# Fitting a minibinder to a GreA/GreB family protein

The surface covered by this binder was one face of a target helix, where lysines sat beside aliphatic and aromatic side chains, together with a neighboring loop. It belonged to a transcription elongation factor GreA/GreB C-terminal domain-containing protein. All structures and effects on binding described here came from computer predictions, and none was measured.

Target sequence: MKYGRLILEKKDFVTLKKLLIFYRYYEDYSHKDALERLSEKIGMAMVEDEMDMPDDVVRLNSQVTVESTYGARKTFQLVPSIQGDINKKTVSVVSMVGANLVGHAVDDLIQFGFPSDVQSFRIVDVAKNHRLSSSFEV

Starting binder, 66 residues: PFFFSEEFLRELTEEIAEMASELGDEELKERLIREADEALRAGDRKRAFKIIFEYFQAVLAKQAQQ

Structure prediction before any mutation:
């Protein structure tokens, strides 16, 4: 872990805490361990203002590129919605994959899953993906 | 859900309403506040929770599109 801790922008931190409140009401059994782990990581995360955020940290609505141990790459947007959409290449932050990405940095090795079937991939790129309006660019 | 106090649900409503305002959607904010308040005044915390959650999902969907 590049920075030793998760790094969360303060608005993302608040949003994630709210998501965990609501999602426990709709939780299915297959995601329980990932969400409990995310809850623990959030509790130990470094919470920063926007101006202090590193540009290589995965945030809500970031475009993220990951690489498998075999070199295959996938790019998607990490979204705070309860469900992602494979046709729009979005992954929910409360999914098995998404819960293990938010607050991590480029070069972090991500491992999750059952002891007999651990998934492993590395974060290779993060791009900030937001605009305030069509007439105003950030 | 019966675990959440009215005070907690009103705080949650205000926080999500502010998120809607930051997106420039004052109509969404006003509807959320009105519908949650109506449910809470009726003592129906379960309905208020569902209303707040639905509006939260709508706000999050708009954030993802912006």
């Amino acid at each position: 872990m590049k920075y030793g801790r998760l790094i969360l922008e303060k608005k993302d931190f608040v949003t994630l805490k709210k998501l965990l409140i609501f999602y426990r009401y709709y939780e299915d059994y297959s995601h329980k361990d990932a969400l409990e782990r995310l809850s623990e990581k959030i509790g130990m995360a470094m919470v920063e203002d926007e101006m202090d955020m590193p540009d290589d940290v995965v945030r809500l609505n970031s475009q993220v590129t990951v690489e498998s141990t075999y070199g295959a790459r996938k790019t998607f947007q990490l979204v705070p919605s309860i469900q992602g959409d494979i046709n729009k290449k979005t992954v929910s932050v409360v999914s098995m994959v998404g819960a293990n990405l938010v607050g991590h940095a480029v070069d972090d090795l991500i491992q999750f899953g059952f002891p007999s079937d651990v998934q492993s991939f590395r974060i290779v790129d993060v791009a900030k993906n937001h605009r305030l309006s069509s007439s105003f660019e950030v | 859900p019966f675990f959440f106090s009215e005070e907690f649900l009103r705080e949650l409503t205000e926080e999500i309403a502010e998120m809607a305002s930051e997106l420039g959607d004052e109509e969404l904010k006003e509807r959320l506040i009105r519908e949650a308040d109506e449910a809470l005044r009726a003592g129906d915390r379960k309905r208020a929770f569902k209303i707040i959650f639905e509006y939260f999902q709508a706000v999050l969907a708009k954030q993802a599109q912006q």

The target helix presented K18, L19, I21, F22, Y25 and Y26, and the loop added P80 and I82. The binder met them with its first and third helices and its N-terminal loop. Each variant was built on, and compared with, the best design so far, called the parent sequence.

## The binder's third helix

Under K50V and F56N, the binder's predicted affinity moved sharply downward. Binder F56 had rested against target K18, L19 and F22, while binder K50 only grazed target Y26. The variant could not be placed reliably on the target. Trading a phenyl ring for a small polar amide probably left a greasy patch uncovered, although the two mutations were not separated.

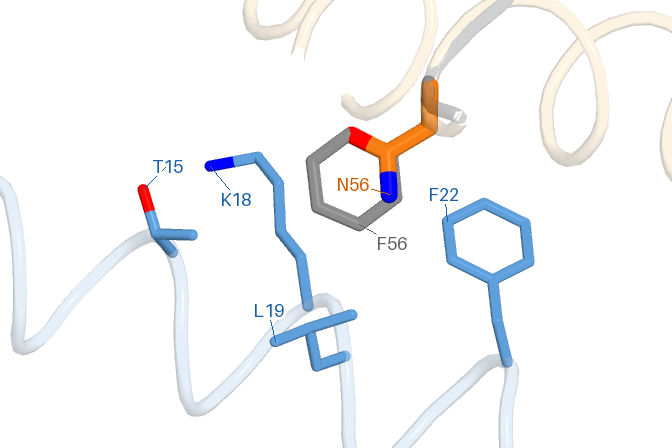
Binder F56N, laid onto the parent's pose near target T15, K18, L19 and F22, with the old side chain in gray, the new one in orange and target residues in blue. These views use one predicted model apiece and draw its polar contacts as dashes; the text follows the consensus of the predictions, so the two can differ.

The pairing of F56W and Q57W was predicted to be strongly unfavorable. It replaced both the phenyl ring on the target helix and the glutamine that lay against target I82, and no dependable binding arrangement emerged. Adjacent tryptophans may have been too bulky for the space.

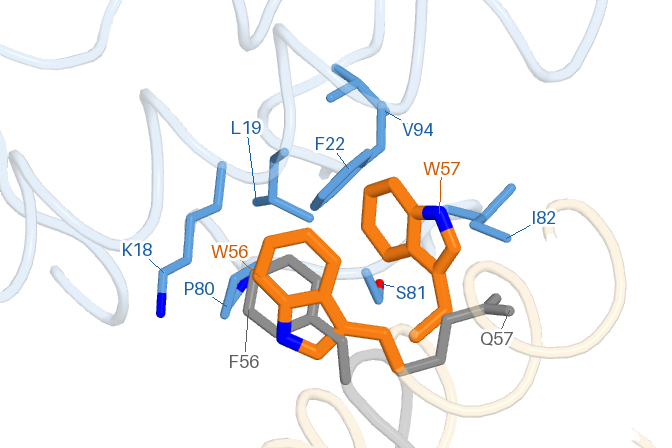
Binder F56W and Q57W, with target K18, L19, F22, P80, S81 and I82.

F53Q and Q57R in the binder weakened its modelled binding. Binder F53 had spanned target F22 and I82, linking the helix and loop portions of the site. Glutamine removed that ring, and arginine brought a charge near the nonpolar target I82. Either could have been responsible, and the variant's position was too uncertain to reveal new contacts.

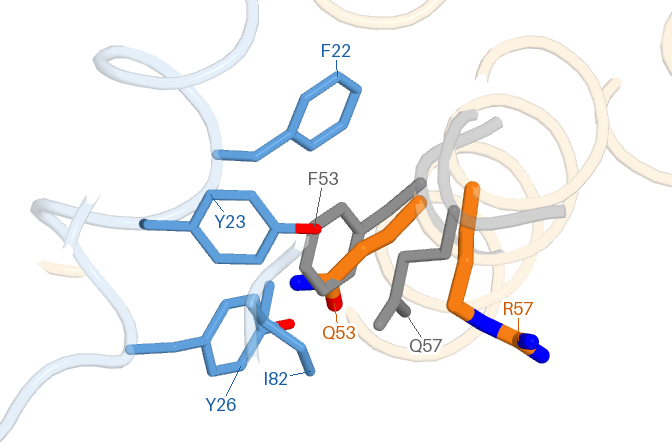
Binder F53Q and Q57R, with target F22, Y23, Y26 and I82.

With I52W, the computed affinity fell. Binder I52 had only brushed target F22, and enlarging it yielded no trustworthy complex. A light contact does not always mean there is room to fill, and the indole may have held the two helices apart.

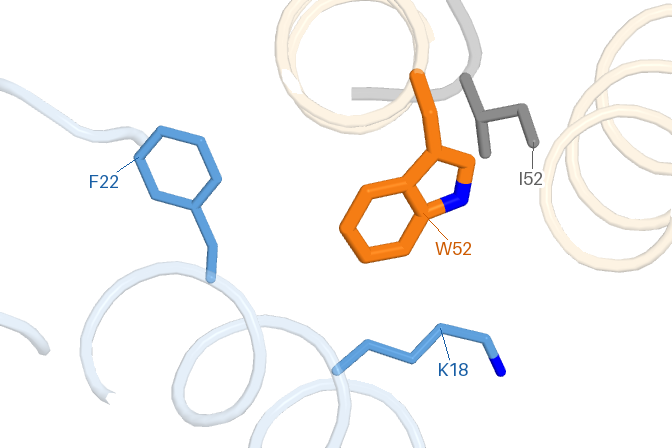
Binder I52W, with target K18 and F22.

Q57W alone was unfavorable in the prediction. The original glutamine had leaned on target I82, whereas the tryptophan variant had no well-defined placement. The loss was smaller than when F56W accompanied it, suggesting that tryptophan at binder position 56 had carried a cost of its own.

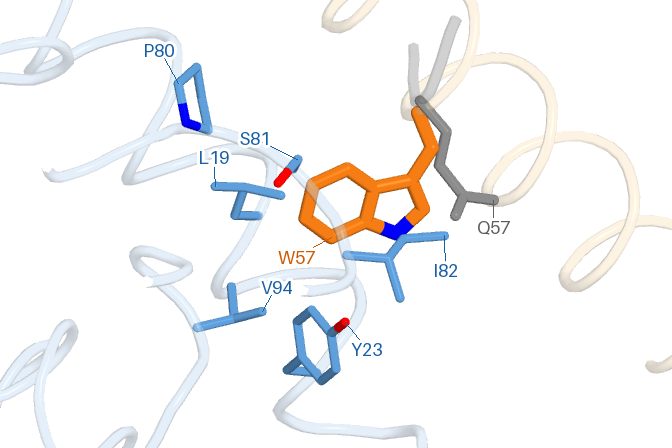
Binder Q57W, with target L19, Y23, P80, S81, I82 and V94.

I52A and F56H together strengthened predicted binding. Although smaller than isoleucine, binder A52 sat more fully against target F22, and H56 kept the phenylalanine's contacts with target K18, L19 and F22. Elsewhere, binder F49 reached target I21 and binder Q57 reached target S81.

One reading is that trimming position 52 let the binder helix settle more snugly, which would fit the result with tryptophan there. Neither mutation was tested alone, however, so the credit belonged to the pair. Both were carried into the new parent sequence.

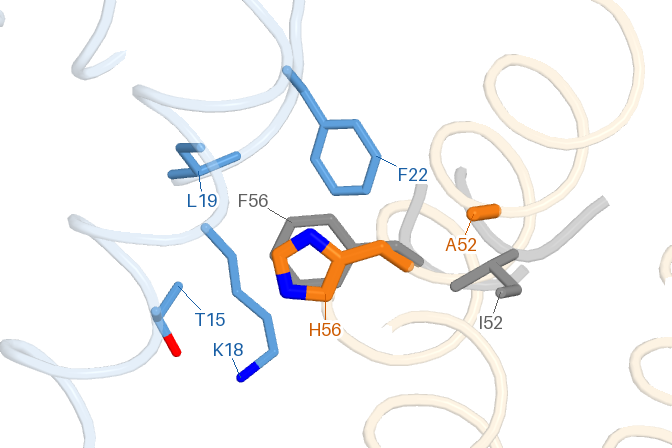
Binder I52A and F56H, with target T15, K18, L19 and F22.

Under P1S and F53H, the expected affinity hardly moved, and neither mutation was kept. Binder position 1 had no lasting contact with the target in either form. H53 lay against target F22, Y26 and I82, just as F53 had, suggesting that a more polar ring could cover the same surface.

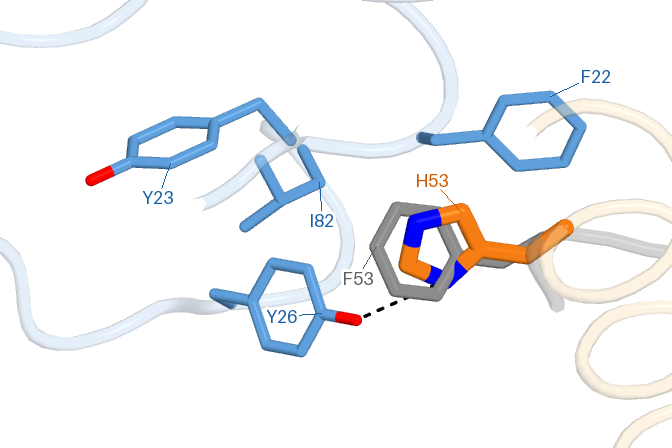
Binder F53H, with target F22, Y23, Y26 and I82.

## Around the target's K18 and F22

H56Q was computed to be highly unfavorable. The binder's histidine had covered target K18, L19 and F22, but with glutamine the complex could not be modelled with confidence. Both side chains are polar and can form hydrogen bonds, so the flat ring was probably what had made histidine useful.

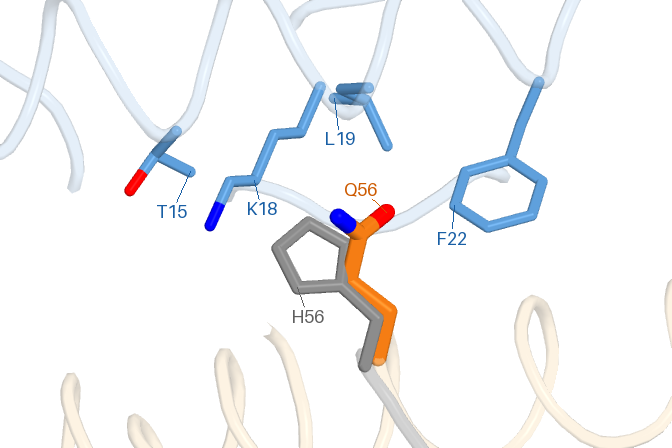
Binder H56Q, with target T15, K18, L19 and F22.

E15K and I16M, in the binder's first helix, greatly weakened predicted binding. Binder E15 had formed a salt bridge with target K18, and binder I16 had pressed against target F22. No reliable arrangement remained. The charge reversal plausibly set lysine against lysine, while flexible methionine may have fitted less well than branched isoleucine, but their separate effects were unknown.

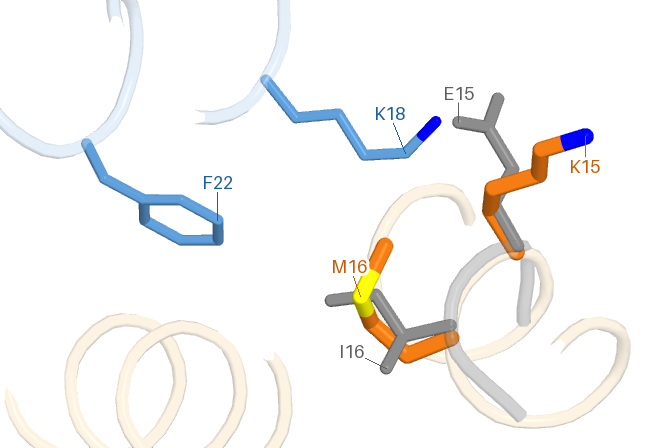
Binder E15K and I16M, laid onto the parent's pose beside target K18 and F22.

With H56L, the modelled affinity declined. Leucine still touched target F22 but gave up the histidine's contacts with target K18 and L19. Binder Q57 also left target S81, and a new contact between binder F2 and target Y25 did not compensate. Hydrophobicity alone seemed insufficient at position 56, where the branched side chain covered less of the target than a ring.

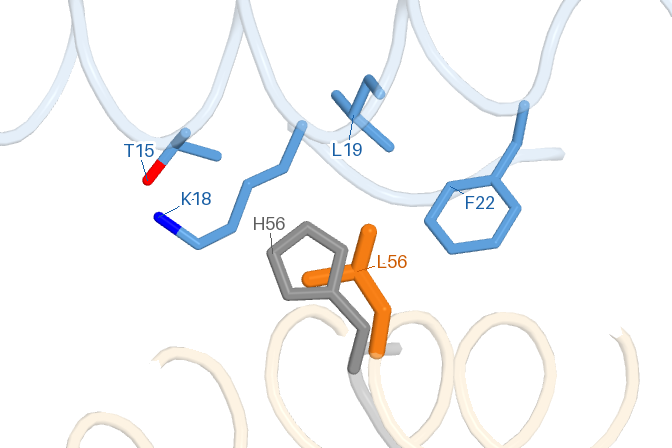
Binder H56L, with target T15, K18, L19 and F22.

## Beside the target's Y25

F3P, in the binder's N-terminal loop, was predicted to be favorable. The phenylalanine had made no consistent contact, whereas proline rested on target Y25. Proline often packs well against aromatic rings, and its restricted backbone may also have steadied the loop. Binder Q57 lost its contact with target S81, which therefore looked dispensable. F3P joined I52A and F56H in the parent sequence.

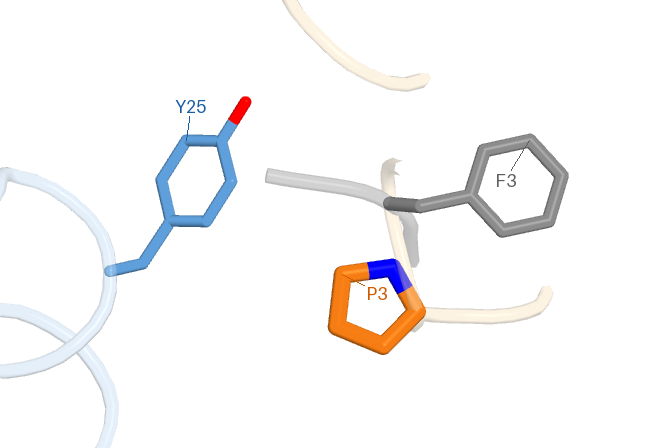
Binder F3P, with target Y25.

F49K, on the binder's third helix, severely weakened computed binding. F49 had stretched across target I21, F22, Y25 and Y26, and the lysine variant found no convincing fit. A flexible, charged side chain was probably a poor substitute for a phenyl ring on this largely aromatic surface, since burying its charge would mean stripping away water.

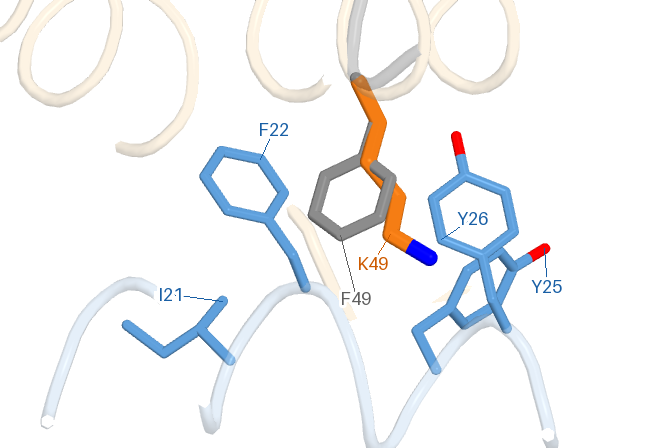
Binder F49K, laid onto the parent's pose beside target I21, F22, Y25 and Y26.

## Along the face of the target helix

Under I33L and H56F, the predicted affinity moved upward. Position 33, in the binder's second helix, had no steady hold on the target before or after. The restored F56 covered target K18, L19 and F22 and extended to T15, a target residue that binder L60 no longer touched. Binder M19 also came to rest against target K18.

The phenyl ring may have suited this patch better than histidine, but an indirect contribution from I33L could not be excluded. Both mutations were carried forward, so the parent sequence now combined the original F56 with P3, L33 and A52.

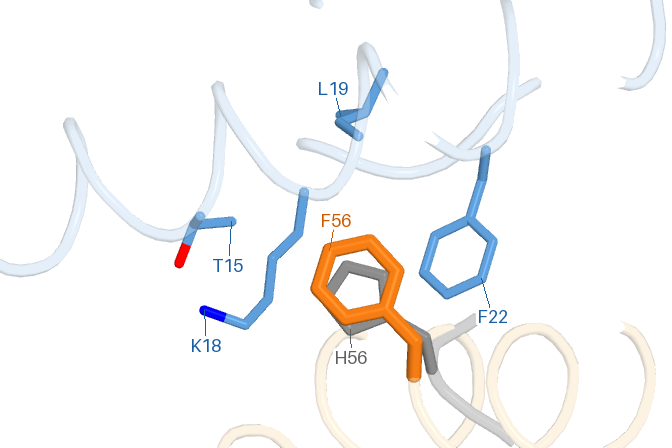
Binder H56F, with target T15, K18, L19 and F22.

The combination of F4R and L12K was strongly unfavorable in the model. Binder F4 had lain on target I21, whereas arginine turned to target Y25, resting against it and forming a hydrogen bond. Binder L12 had covered target K18 and F22, but lysine only skimmed F22.

Binder M19, F49 and F56 also lost their contacts with target K18, I21 and T15, respectively. Binder Q57 gained contacts with target S81 and I82, including a hydrogen bond to the I82 backbone. The new polar interactions apparently could not repay the lost nonpolar packing, and extra positive charge near target K18 may have added to the cost.

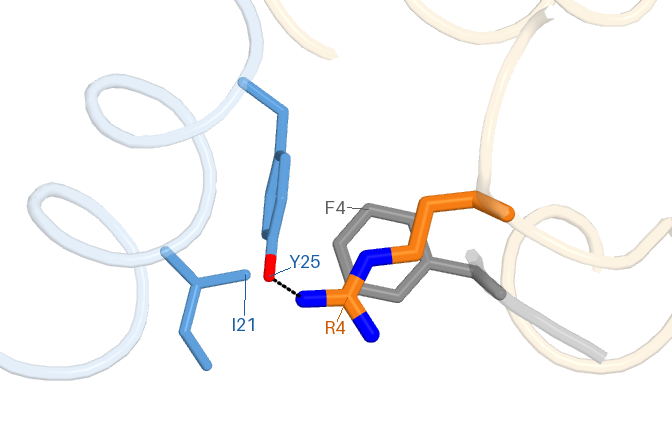
Binder F4R, with target I21 and Y25.

L12F and E22Y in the binder weakened predicted binding by a wide margin. F12 kept the leucine's contact with target F22 but lost target K18. Binder E22 had been at the edge of contact with target K11, and the tyrosine found no regular partner.

Binder F2 and F49 slipped off target Y25 and I21, while binder Q57 engaged target S81 and the I82 backbone, and binder L60 regained target T15. This pattern suggested that the binder had shifted, perhaps to accommodate the larger ring. Losing a negative charge near a target lysine could also have mattered.

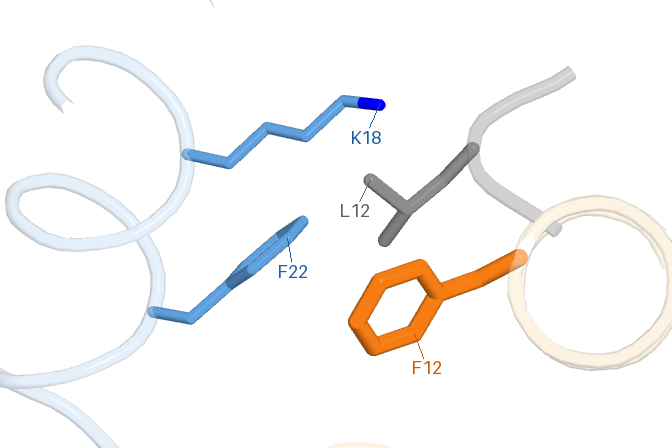
Binder L12F, with target K18 and F22.

With K50I and F56L, the expected affinity dropped steeply. Binder position 50 only grazed target Y26 in either form. L56 retained target K18 and F22 but lost T15 and L19, which binder L60 picked up. Binder F2, L12 and F49 also parted from target Y25, K18 and I21, respectively. The result agreed with the earlier leucine at position 56, although K50I may have shared the blame.

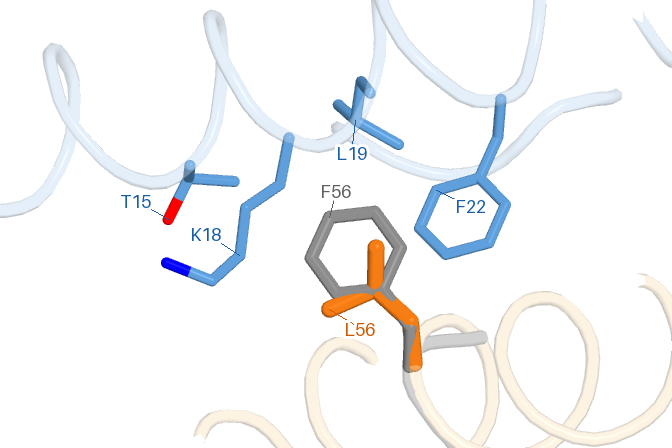
Binder F56L, with target T15, K18, L19 and F22.

E15S with S21A had essentially no predicted effect, and the parent sequence was retained. Binder S15 formed a hydrogen bond to target K18 in place of the glutamate's salt bridge and packing, while binder position 21 made no sustained contact either way. The salt bridge thus appeared replaceable. The earlier loss with E15K and I16M more likely reflected charge repulsion, the methionine, or both.

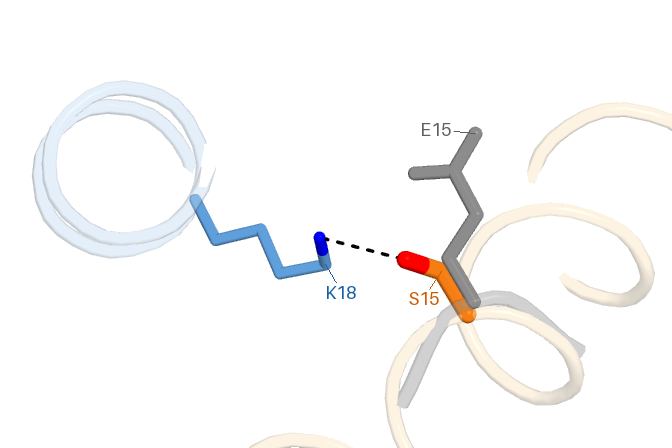
Binder E15S, with target K18.

## The whole interface

The best design carried F3P, I33L and I52A, with position 56 back at its original phenylalanine. It was predicted to bind far better than the starting design, and its interface was modelled with confidence.

Final binder: PFPFSEEFLRELTEEIAEMASELGDEELKERLLREADEALRAGDRKRAFKIAFEYFQAVLAKQAQQ

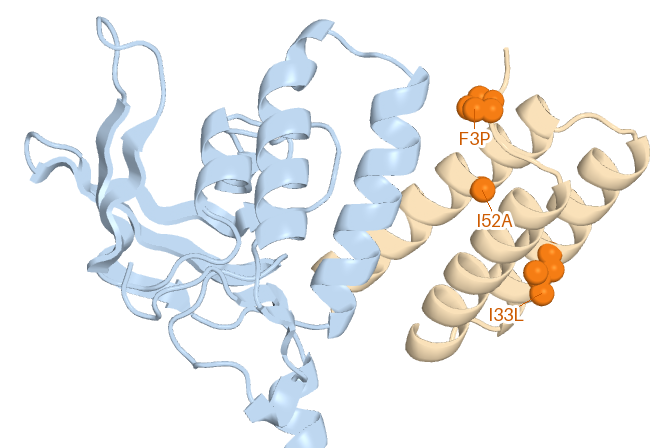
The whole final complex, with the target in pale blue, the binder in pale orange and side chains that differ from the start as orange spheres.

The predictions favored a binder that surrounded target F22 with nonpolar side chains: L12 and I16 from the first helix, and F49, A52, F53 and F56 from the third. Binder position 56 did best with a single aromatic ring, either phenylalanine or histidine. Position 49 favored phenylalanine over lysine, and position 53 accepted either phenylalanine or histidine. Among these rings, a small residue at position 52 appeared to fit best.

At the edges, the predictions favored proline at binder position 3 against target Y25, flanked by binder F2 on the same tyrosine and binder F4 on target I21. Target K18 was met by nonpolar contacts from binder L12, I16, M19 and F56, plus a polar partner at position 15, where glutamate and serine both served.

The predictions argued against tryptophan at binder positions 52, 56 and 57, and against leucine or an amide at 56. They also disfavored lysine at 49 and variants carrying positive charge at 4, 12, 15 or 57, though those were tested only alongside other mutations. Extra hydrogen bonds at the rim did not rescue variants that lost packing along the target helix, so the predictions favored keeping that face closely covered.